# Designing a minibinder for RNA polymerase sigma-70

The target is RNA polymerase subunit sigma-70 from Ignavibacteria, possibly a single domain of it.

Target sequence: MIAEEELFRLIKNAVEGDLSAFEAILKNHQYYAYTVAFRVLTNDDDAKDVVQESFVRIWKHLGSYNKKVKFTTWMYKIVINLCYDKLRARKTENERRETIGDDFVSGLDNPEKQLTNKEQAEIIKHVSNGLPEKQRMVFVLRDLEELTTDEVSQIMDISAESVKTNLSIARKTIRTKLIKWRVTNEL

Starting binder: MSDSKKSSEEKLRELISKVLDKGEKALKAIHKANYNGFDDDDDDDPSKLAKKFGRKQIKAFKKLLNL

Every structure and binding outcome here is a computer prediction, not a measurement.

## Aspartate in place of Leu27, isoleucine in place of Leu49, leucine in place of Ile58

Leu27, in the binder's first helix, rests on target Tyr31 and Tyr34. In its second helix, Leu49 meets target Tyr31 and Tyr32, and Ile58 meets target Asn117. What do these mutations do?

Predicted binding is weaker, so the starting design remains the current lead. Asp27 only grazes Tyr34, Ile49 loses Tyr32, and Leu58 brushes target Gln120. Thinner coverage of the tyrosines may be responsible, though no mutation is tested alone.

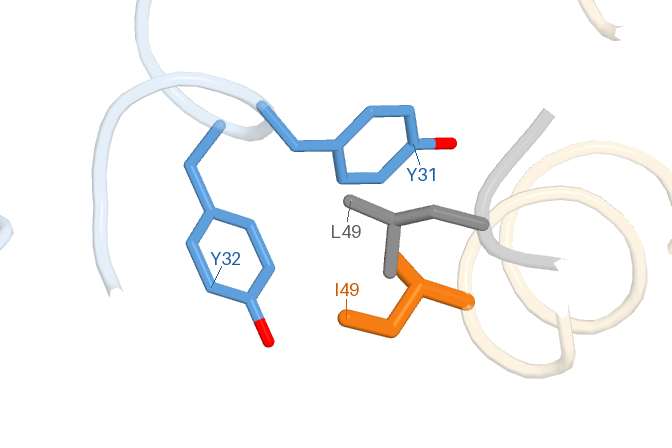
Isoleucine in place of Leu49 near target Tyr31 and Tyr32, with the old side chain gray, the new one orange and target residues blue. These views use one predicted model apiece and draw its polar contacts as dashes; the text goes by what most predictions agree on, which may be fewer bonds.

## Aspartate in place of Lys5, asparagine in place of Leu27

Binder Lys5 lies in a loop without lasting target contact, while Leu27 covers target Tyr31 and Tyr34. How does this trial fare?

Predicted binding is about the same, and neither mutation is kept. Asp5 stays free and Asn27 retains both tyrosines, suggesting that an uncharged polar group suits these partly polar rings.

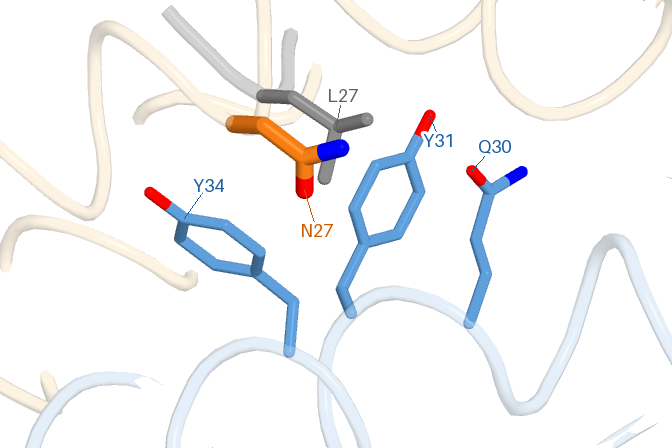
Asparagine in place of Leu27, with target Gln30, Tyr31 and Tyr34.

## Asparagine in place of Leu27, leucine in place of Asn34

Binder Leu27 lies against target Tyr31 and Tyr34. Further along the helix, Asn34 touches target Phe38 and hydrogen-bonds to target Arg39. What follows from replacing both?

The design is more likely to bind, by the model, and becomes the current lead. Asn27 holds the tyrosines, while Leu34 nestles against Phe38 and Arg39. Since Asn27 made little difference in the previous trial, leucine's nonpolar contact is the likelier cause.

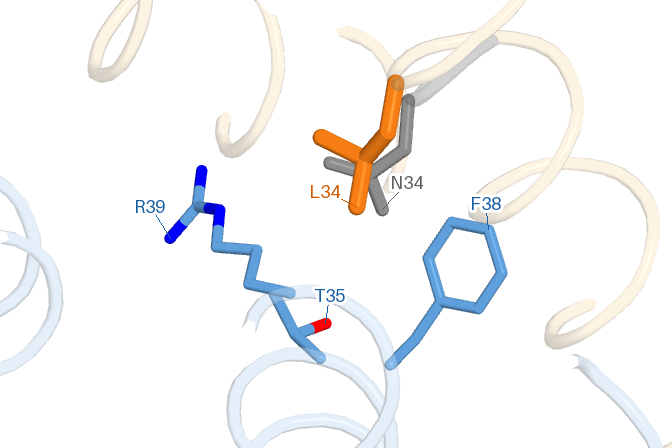
Leucine in place of Asn34, with target Thr35, Phe38 and Arg39.

## Tryptophan in place of Val19 and Asn27

In the first helix, Val19 meets target Glu23, Leu26 and Lys27, and Asn27 meets target Tyr31 and Tyr34. What difference do large rings make?

Very little by the score, so the current lead stands. Trp19 reaches target Leu19 and Phe22 and hydrogen-bonds to Glu23; Trp27 adds target Gln30, Lys48 and Val51. Contacts lost by binder Leu12, Leu15 and Ser17 may offset these gains.

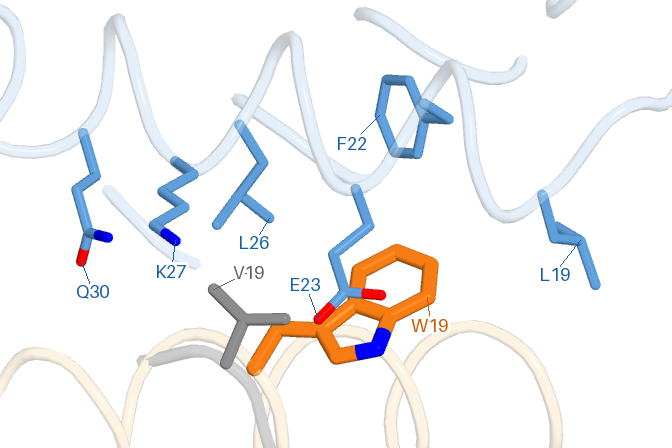
Tryptophan in place of Val19, with target Leu19, Phe22, Glu23, Leu26 and Lys27.

## Alanine in place of Leu12 and His31

Binder Leu12 touches target Phe22, Val56 and Trp59, and His31, in the same helix, touches target Phe38. What happens when both shrink?

The pair is predicted to strengthen binding and is carried forward. Ala12 keeps only Trp59, and Ala31 stays on Phe38. The contacts do not explain the gain, although alanine's preference for helices could contribute.

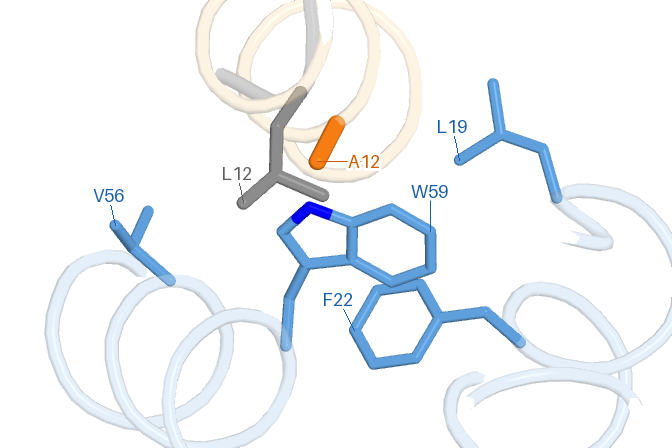
Alanine in place of Leu12, with target Leu19, Phe22, Val56 and Trp59.

## Aspartate in place of Glu24, glutamine in place of Tyr35, glutamate in place of Asp40

In the first helix, Glu24 pairs with target Lys48 near the like-charged target Asp44, and Tyr35 touches target Phe38, Thr42 and Lys125. Loop residue Asp40 has no settled contact. How does this trio compare?

It is superior by the score and becomes the current lead. Asp24 keeps both charged neighbors, Gln35 retains only Phe38, and Glu40 remains free. Nothing in these contacts accounts for the improvement.

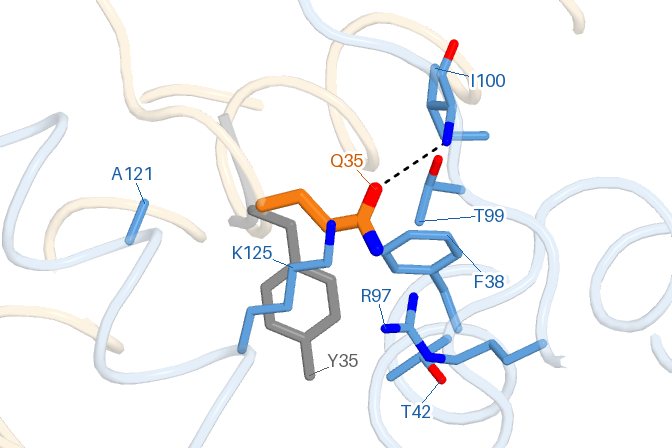
Glutamine in place of Tyr35, with target residues including Phe38, Thr42 and Lys125.

## Threonine in place of Ser17, isoleucine in place of Leu64

Ser17, in the first helix, skims target Gln52. Leu64, in the second, lies against target Phe139, Arg171 and Ile174, its backbone hydrogen-bonded to target Arg175. What does the model make of this pair?

Predicted binding hardly moves, and neither mutation is adopted. Thr17 hydrogen-bonds to Gln52, while Ile64 preserves leucine's contacts and leans on Arg175. Similar side chains apparently do similar jobs here.

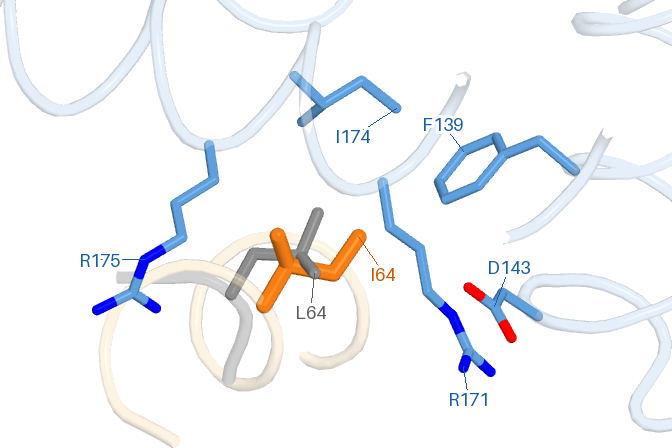
Isoleucine in place of Leu64, with target Phe139, Arg171, Ile174 and Arg175.

## Leucine in place of Ile16, isoleucine in place of Leu20

Binder Ile16 sits among target Phe22, Leu26, Gln52, Phe55 and Val56. One turn later, Leu20 meets target Gln30, Val51 and Gln52. Does exchanging the isomers matter?

The design is about as likely to bind, by the model, and the current lead stays. Leu16 loses Gln52 and Ile20 loses Gln30, but the hydrophobic partners remain, which probably matters more.

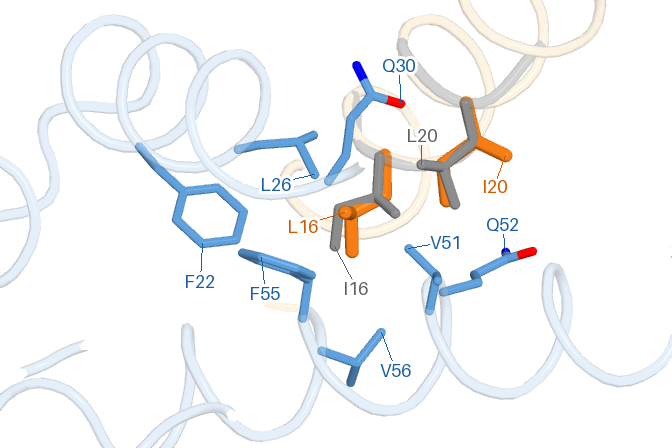
Leucine in place of Ile16 and isoleucine in place of Leu20, with target residues including Phe22, Leu26, Val51 and Phe55.

## Tyrosine in place of Gln57, threonine in place of Lys62

In the second helix, Gln57 rests on target Ile124 and Lys62 grazes target Gln120. What is the effect of changing them?

The mutations are predicted to weaken binding and are dropped. Tyr57 adds target Leu144, and Thr62 has no lasting contact. Binder Lys56 also loses its salt bridge to target Glu146, a possible cost.

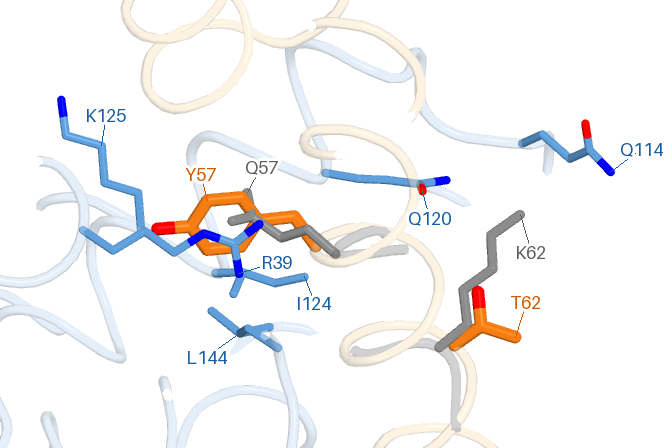
Tyrosine in place of Gln57 and threonine in place of Lys62, with target residues including Gln120, Ile124 and Leu144.

## Tyrosine in place of Val19, methionine in place of Gly37, asparagine in place of Ala60

Binder Val19 meets target Glu23, Leu26 and Lys27. Gly37, in the loop, skims target Asn117 and Ala121, and Ala60, in the second helix, skims target Asp143 and Leu144. How do larger residues fare?

Predicted binding is far weaker, and all three are discarded. The model cannot place this binder reliably, leaving the cause unknown. Position 19 accepted tryptophan earlier, so size there is an unconvincing explanation; the loop may need glycine's flexibility.

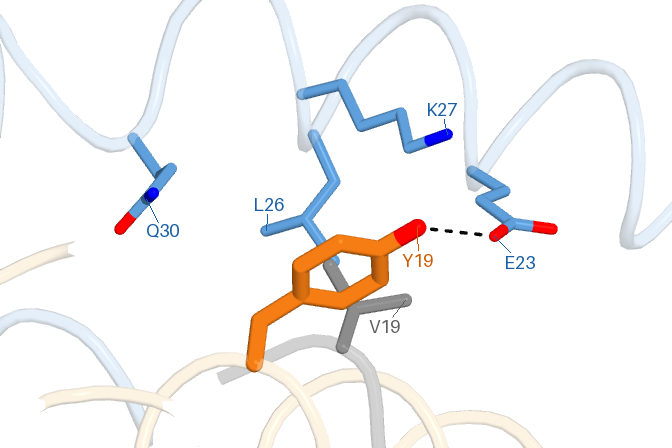
Tyrosine in place of Val19, with target Glu23, Leu26, Lys27 and Gln30.

## Aspartate in place of Phe38 and Glu40

In the binder's loop, the backbone of Phe38 hydrogen-bonds to target Asn117, while Glu40 has no regular partner. Where does this trial land?

It is inferior by the score, so the current lead stands. Neither aspartate holds the target, and binder Leu64 loses target Phe139. Removing phenylalanine may unsettle the loop, though its effect is not isolated.

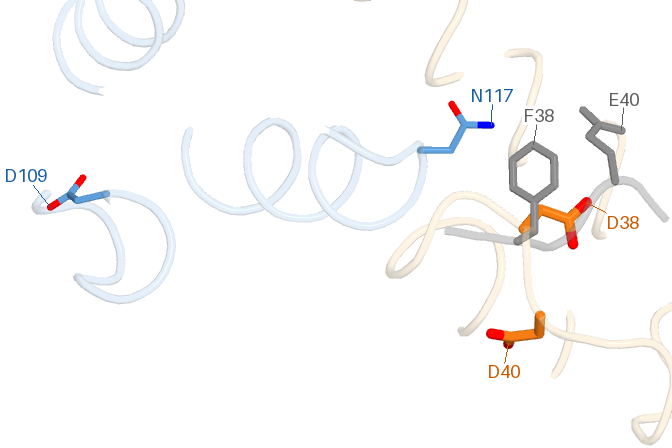
Aspartate in place of Phe38 and Glu40, with target Asp109 and Asn117.

## Leucine in place of Asn27, glutamate in place of Leu34

Binder Asn27 touches target Tyr31 and Tyr34, and Leu34 touches target Phe38. What happens with this pair?

The design is less likely to bind, by the model, and is set aside. Leu27 keeps the tyrosines and adds target Lys48. Glu34 retains Phe38 and forms a salt bridge with target Arg39. As leucine and asparagine seemed interchangeable at 27, the likely cost is putting a charge against Phe38.

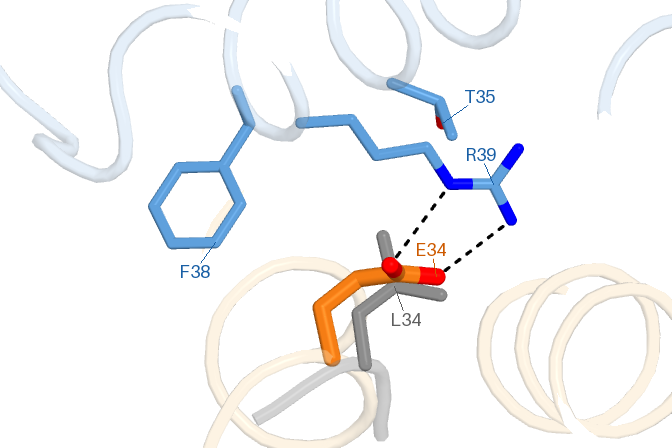
Glutamate in place of Leu34, with target Thr35, Phe38 and Arg39.

## Lysine in place of Ile16, isoleucine in place of Phe38

Binder Ile16 is surrounded by target Phe22, Leu26, Gln52, Phe55 and Val56, and binder Phe38 makes a backbone hydrogen bond to target Asn117. What do these replacements bring?

Predicted binding is much weaker, and neither is kept. No dependable binding position emerges. Burying lysine's charge in a hydrophobic patch is a plausible reason, but losing the loop's phenylalanine may contribute.

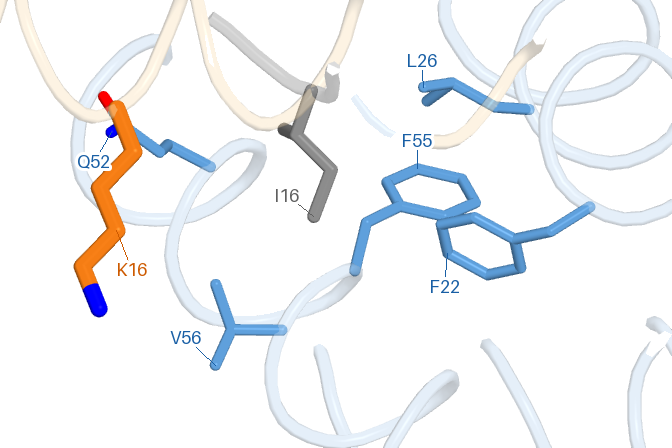
Lysine in place of Ile16, overlaid on the current lead's pose, with target Phe22, Leu26, Gln52, Phe55 and Val56.

## Histidine in place of Asn27, arginine in place of Gln35

Binder Asn27 lies on target Tyr31 and Tyr34, and Gln35 on target Phe38. How does the score respond?

It stays roughly level, and the current lead is retained. His27 adds a hydrogen bond to target Gln30. Arg35 pairs with target Asp44, but binder Lys28 loses that partner, so one salt bridge may simply replace another.

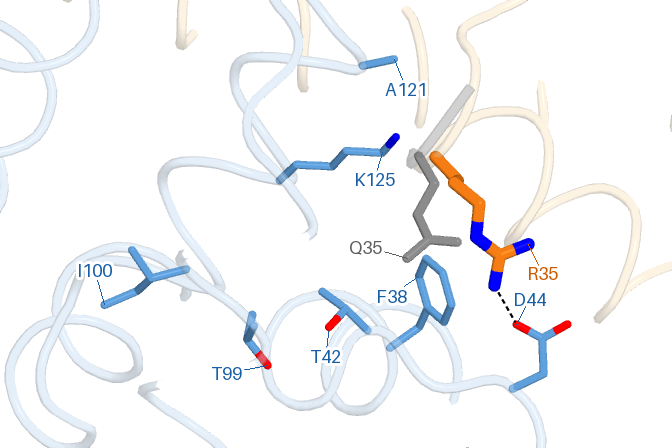
Arginine in place of Gln35, with target residues including Phe38, Thr42 and Asp44.

## Tyrosine in place of Gln35, isoleucine in place of Phe53

Binder Gln35 touches target Phe38. Phe53, in the second helix, covers target Tyr32 and Thr35, with a backbone hydrogen bond to target Arg39. What comes of this trial?

Predicted binding is essentially unchanged, so both mutations are left behind. Tyr35 regains target Thr42 and Lys125, while Ile53 only brushes Thr35 and Arg39. The effects may cancel, or both may be small.

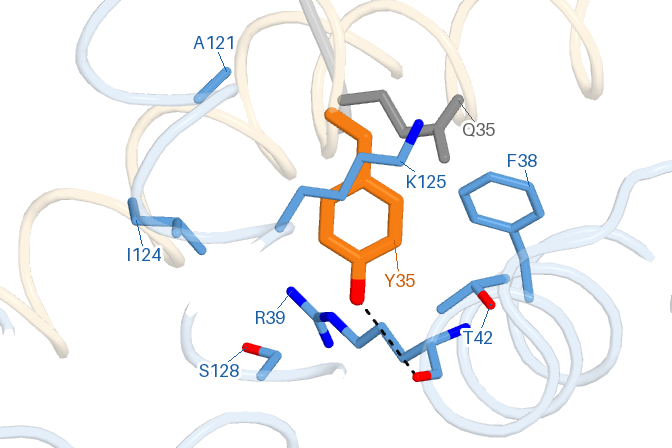
Tyrosine in place of Gln35, with target residues including Phe38, Thr42 and Lys125.

## Valine in place of Asn36, aspartate in place of Pro46

Asn36, ending the first helix, skims target Lys118, Ala121 and Glu122. Pro46, starting the second, has no lasting target contact. What do these mutations change?

Predicted binding is stronger, making this the current lead. Val36 grazes target Asn117, Lys118 and Ala121, Asp46 stays free, and binder Ile58 settles on target Gln120. These contacts explain little; aspartate might stabilize the beginning of its helix.

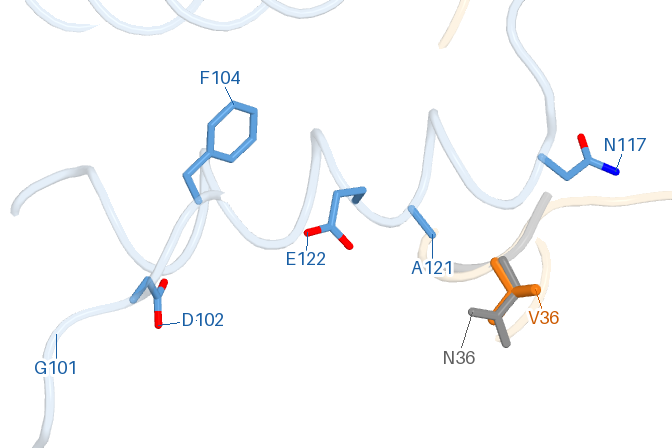
Valine in place of Asn36, with target residues including Asn117, Ala121 and Glu122.

## Leucine in place of Ile58, valine in place of Ala60

In the second helix, Ile58 rests on target Gln120, and Ala60 lightly touches target Asp143 and Leu144. How does this pair compare?

The design is about equally likely to bind, by the model, and the current lead holds. Leu58 keeps Gln120, and Val60 presses against target Phe139, Asp143 and Leu144. There appears to be room here, with little reward for filling it.

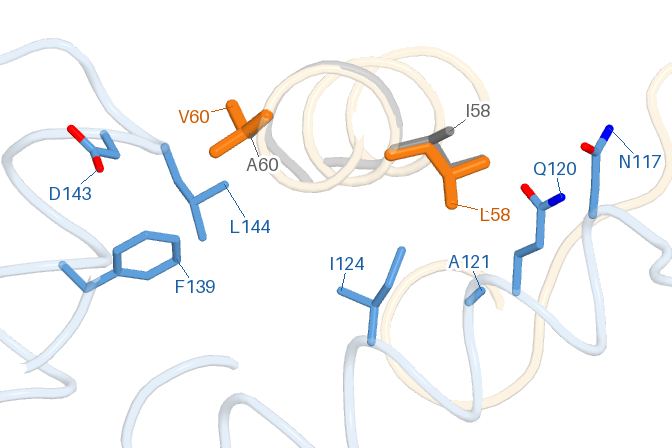
Leucine in place of Ile58 and valine in place of Ala60, with target residues including Gln120, Phe139, Asp143 and Leu144.

## The final design

Which design is best overall? It is the one that adds Val36 and Asp46 to the earlier Ala12, Asp24, Asn27, Ala31, Leu34, Gln35 and Glu40. It is far superior to the start by the score, with a confidently modelled interface.

Final binder: MSDSKKSSEEKARELISKVLDKGDKANKAIAKALQVGFDEDDDDDDSKLAKKFGRKQIKAFKKLLNL

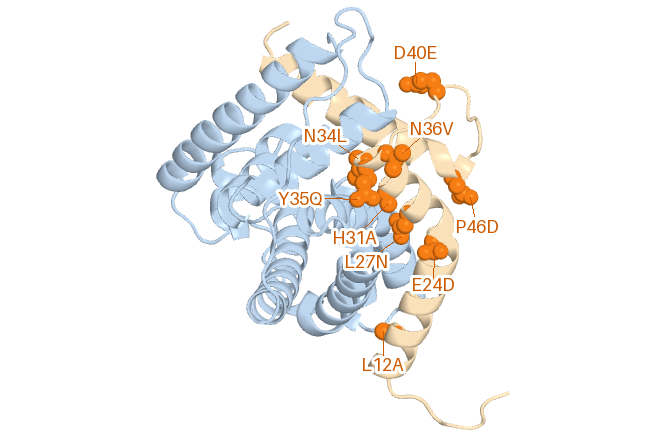
The final complex, with the target pale blue, the binder pale orange and side chains that differ from the start as orange spheres.

## What does this target want from a binder?

The predictions favor hydrophobic anchors on both binder helices. In the first, positions 16 and 20 take leucine or isoleucine against the patch around target Phe22, Leu26, Val51 and Phe55, and position 34 favors leucine against target Phe38. Position 27 accepts varied uncharged residues beside target Tyr31 and Tyr34, and alanine suffices at 12 and 31.

In the second helix, Phe61, Leu64 and Leu65 cover the patch formed by target Ile124, Phe139, Ile174 and Leu178, though only position 64 was varied. Binder Asp24, Lys28 and Lys56 supply salt bridges to target Lys48, Asp44 and Glu146, respectively.

The predictions argue against charges at binder positions 16, 27 and 34, and against replacing loop residues Gly37 and Phe38, although each warning rests on combined mutations. Extra bulk, hydrogen bonds or salt bridges do not reliably strengthen predicted binding.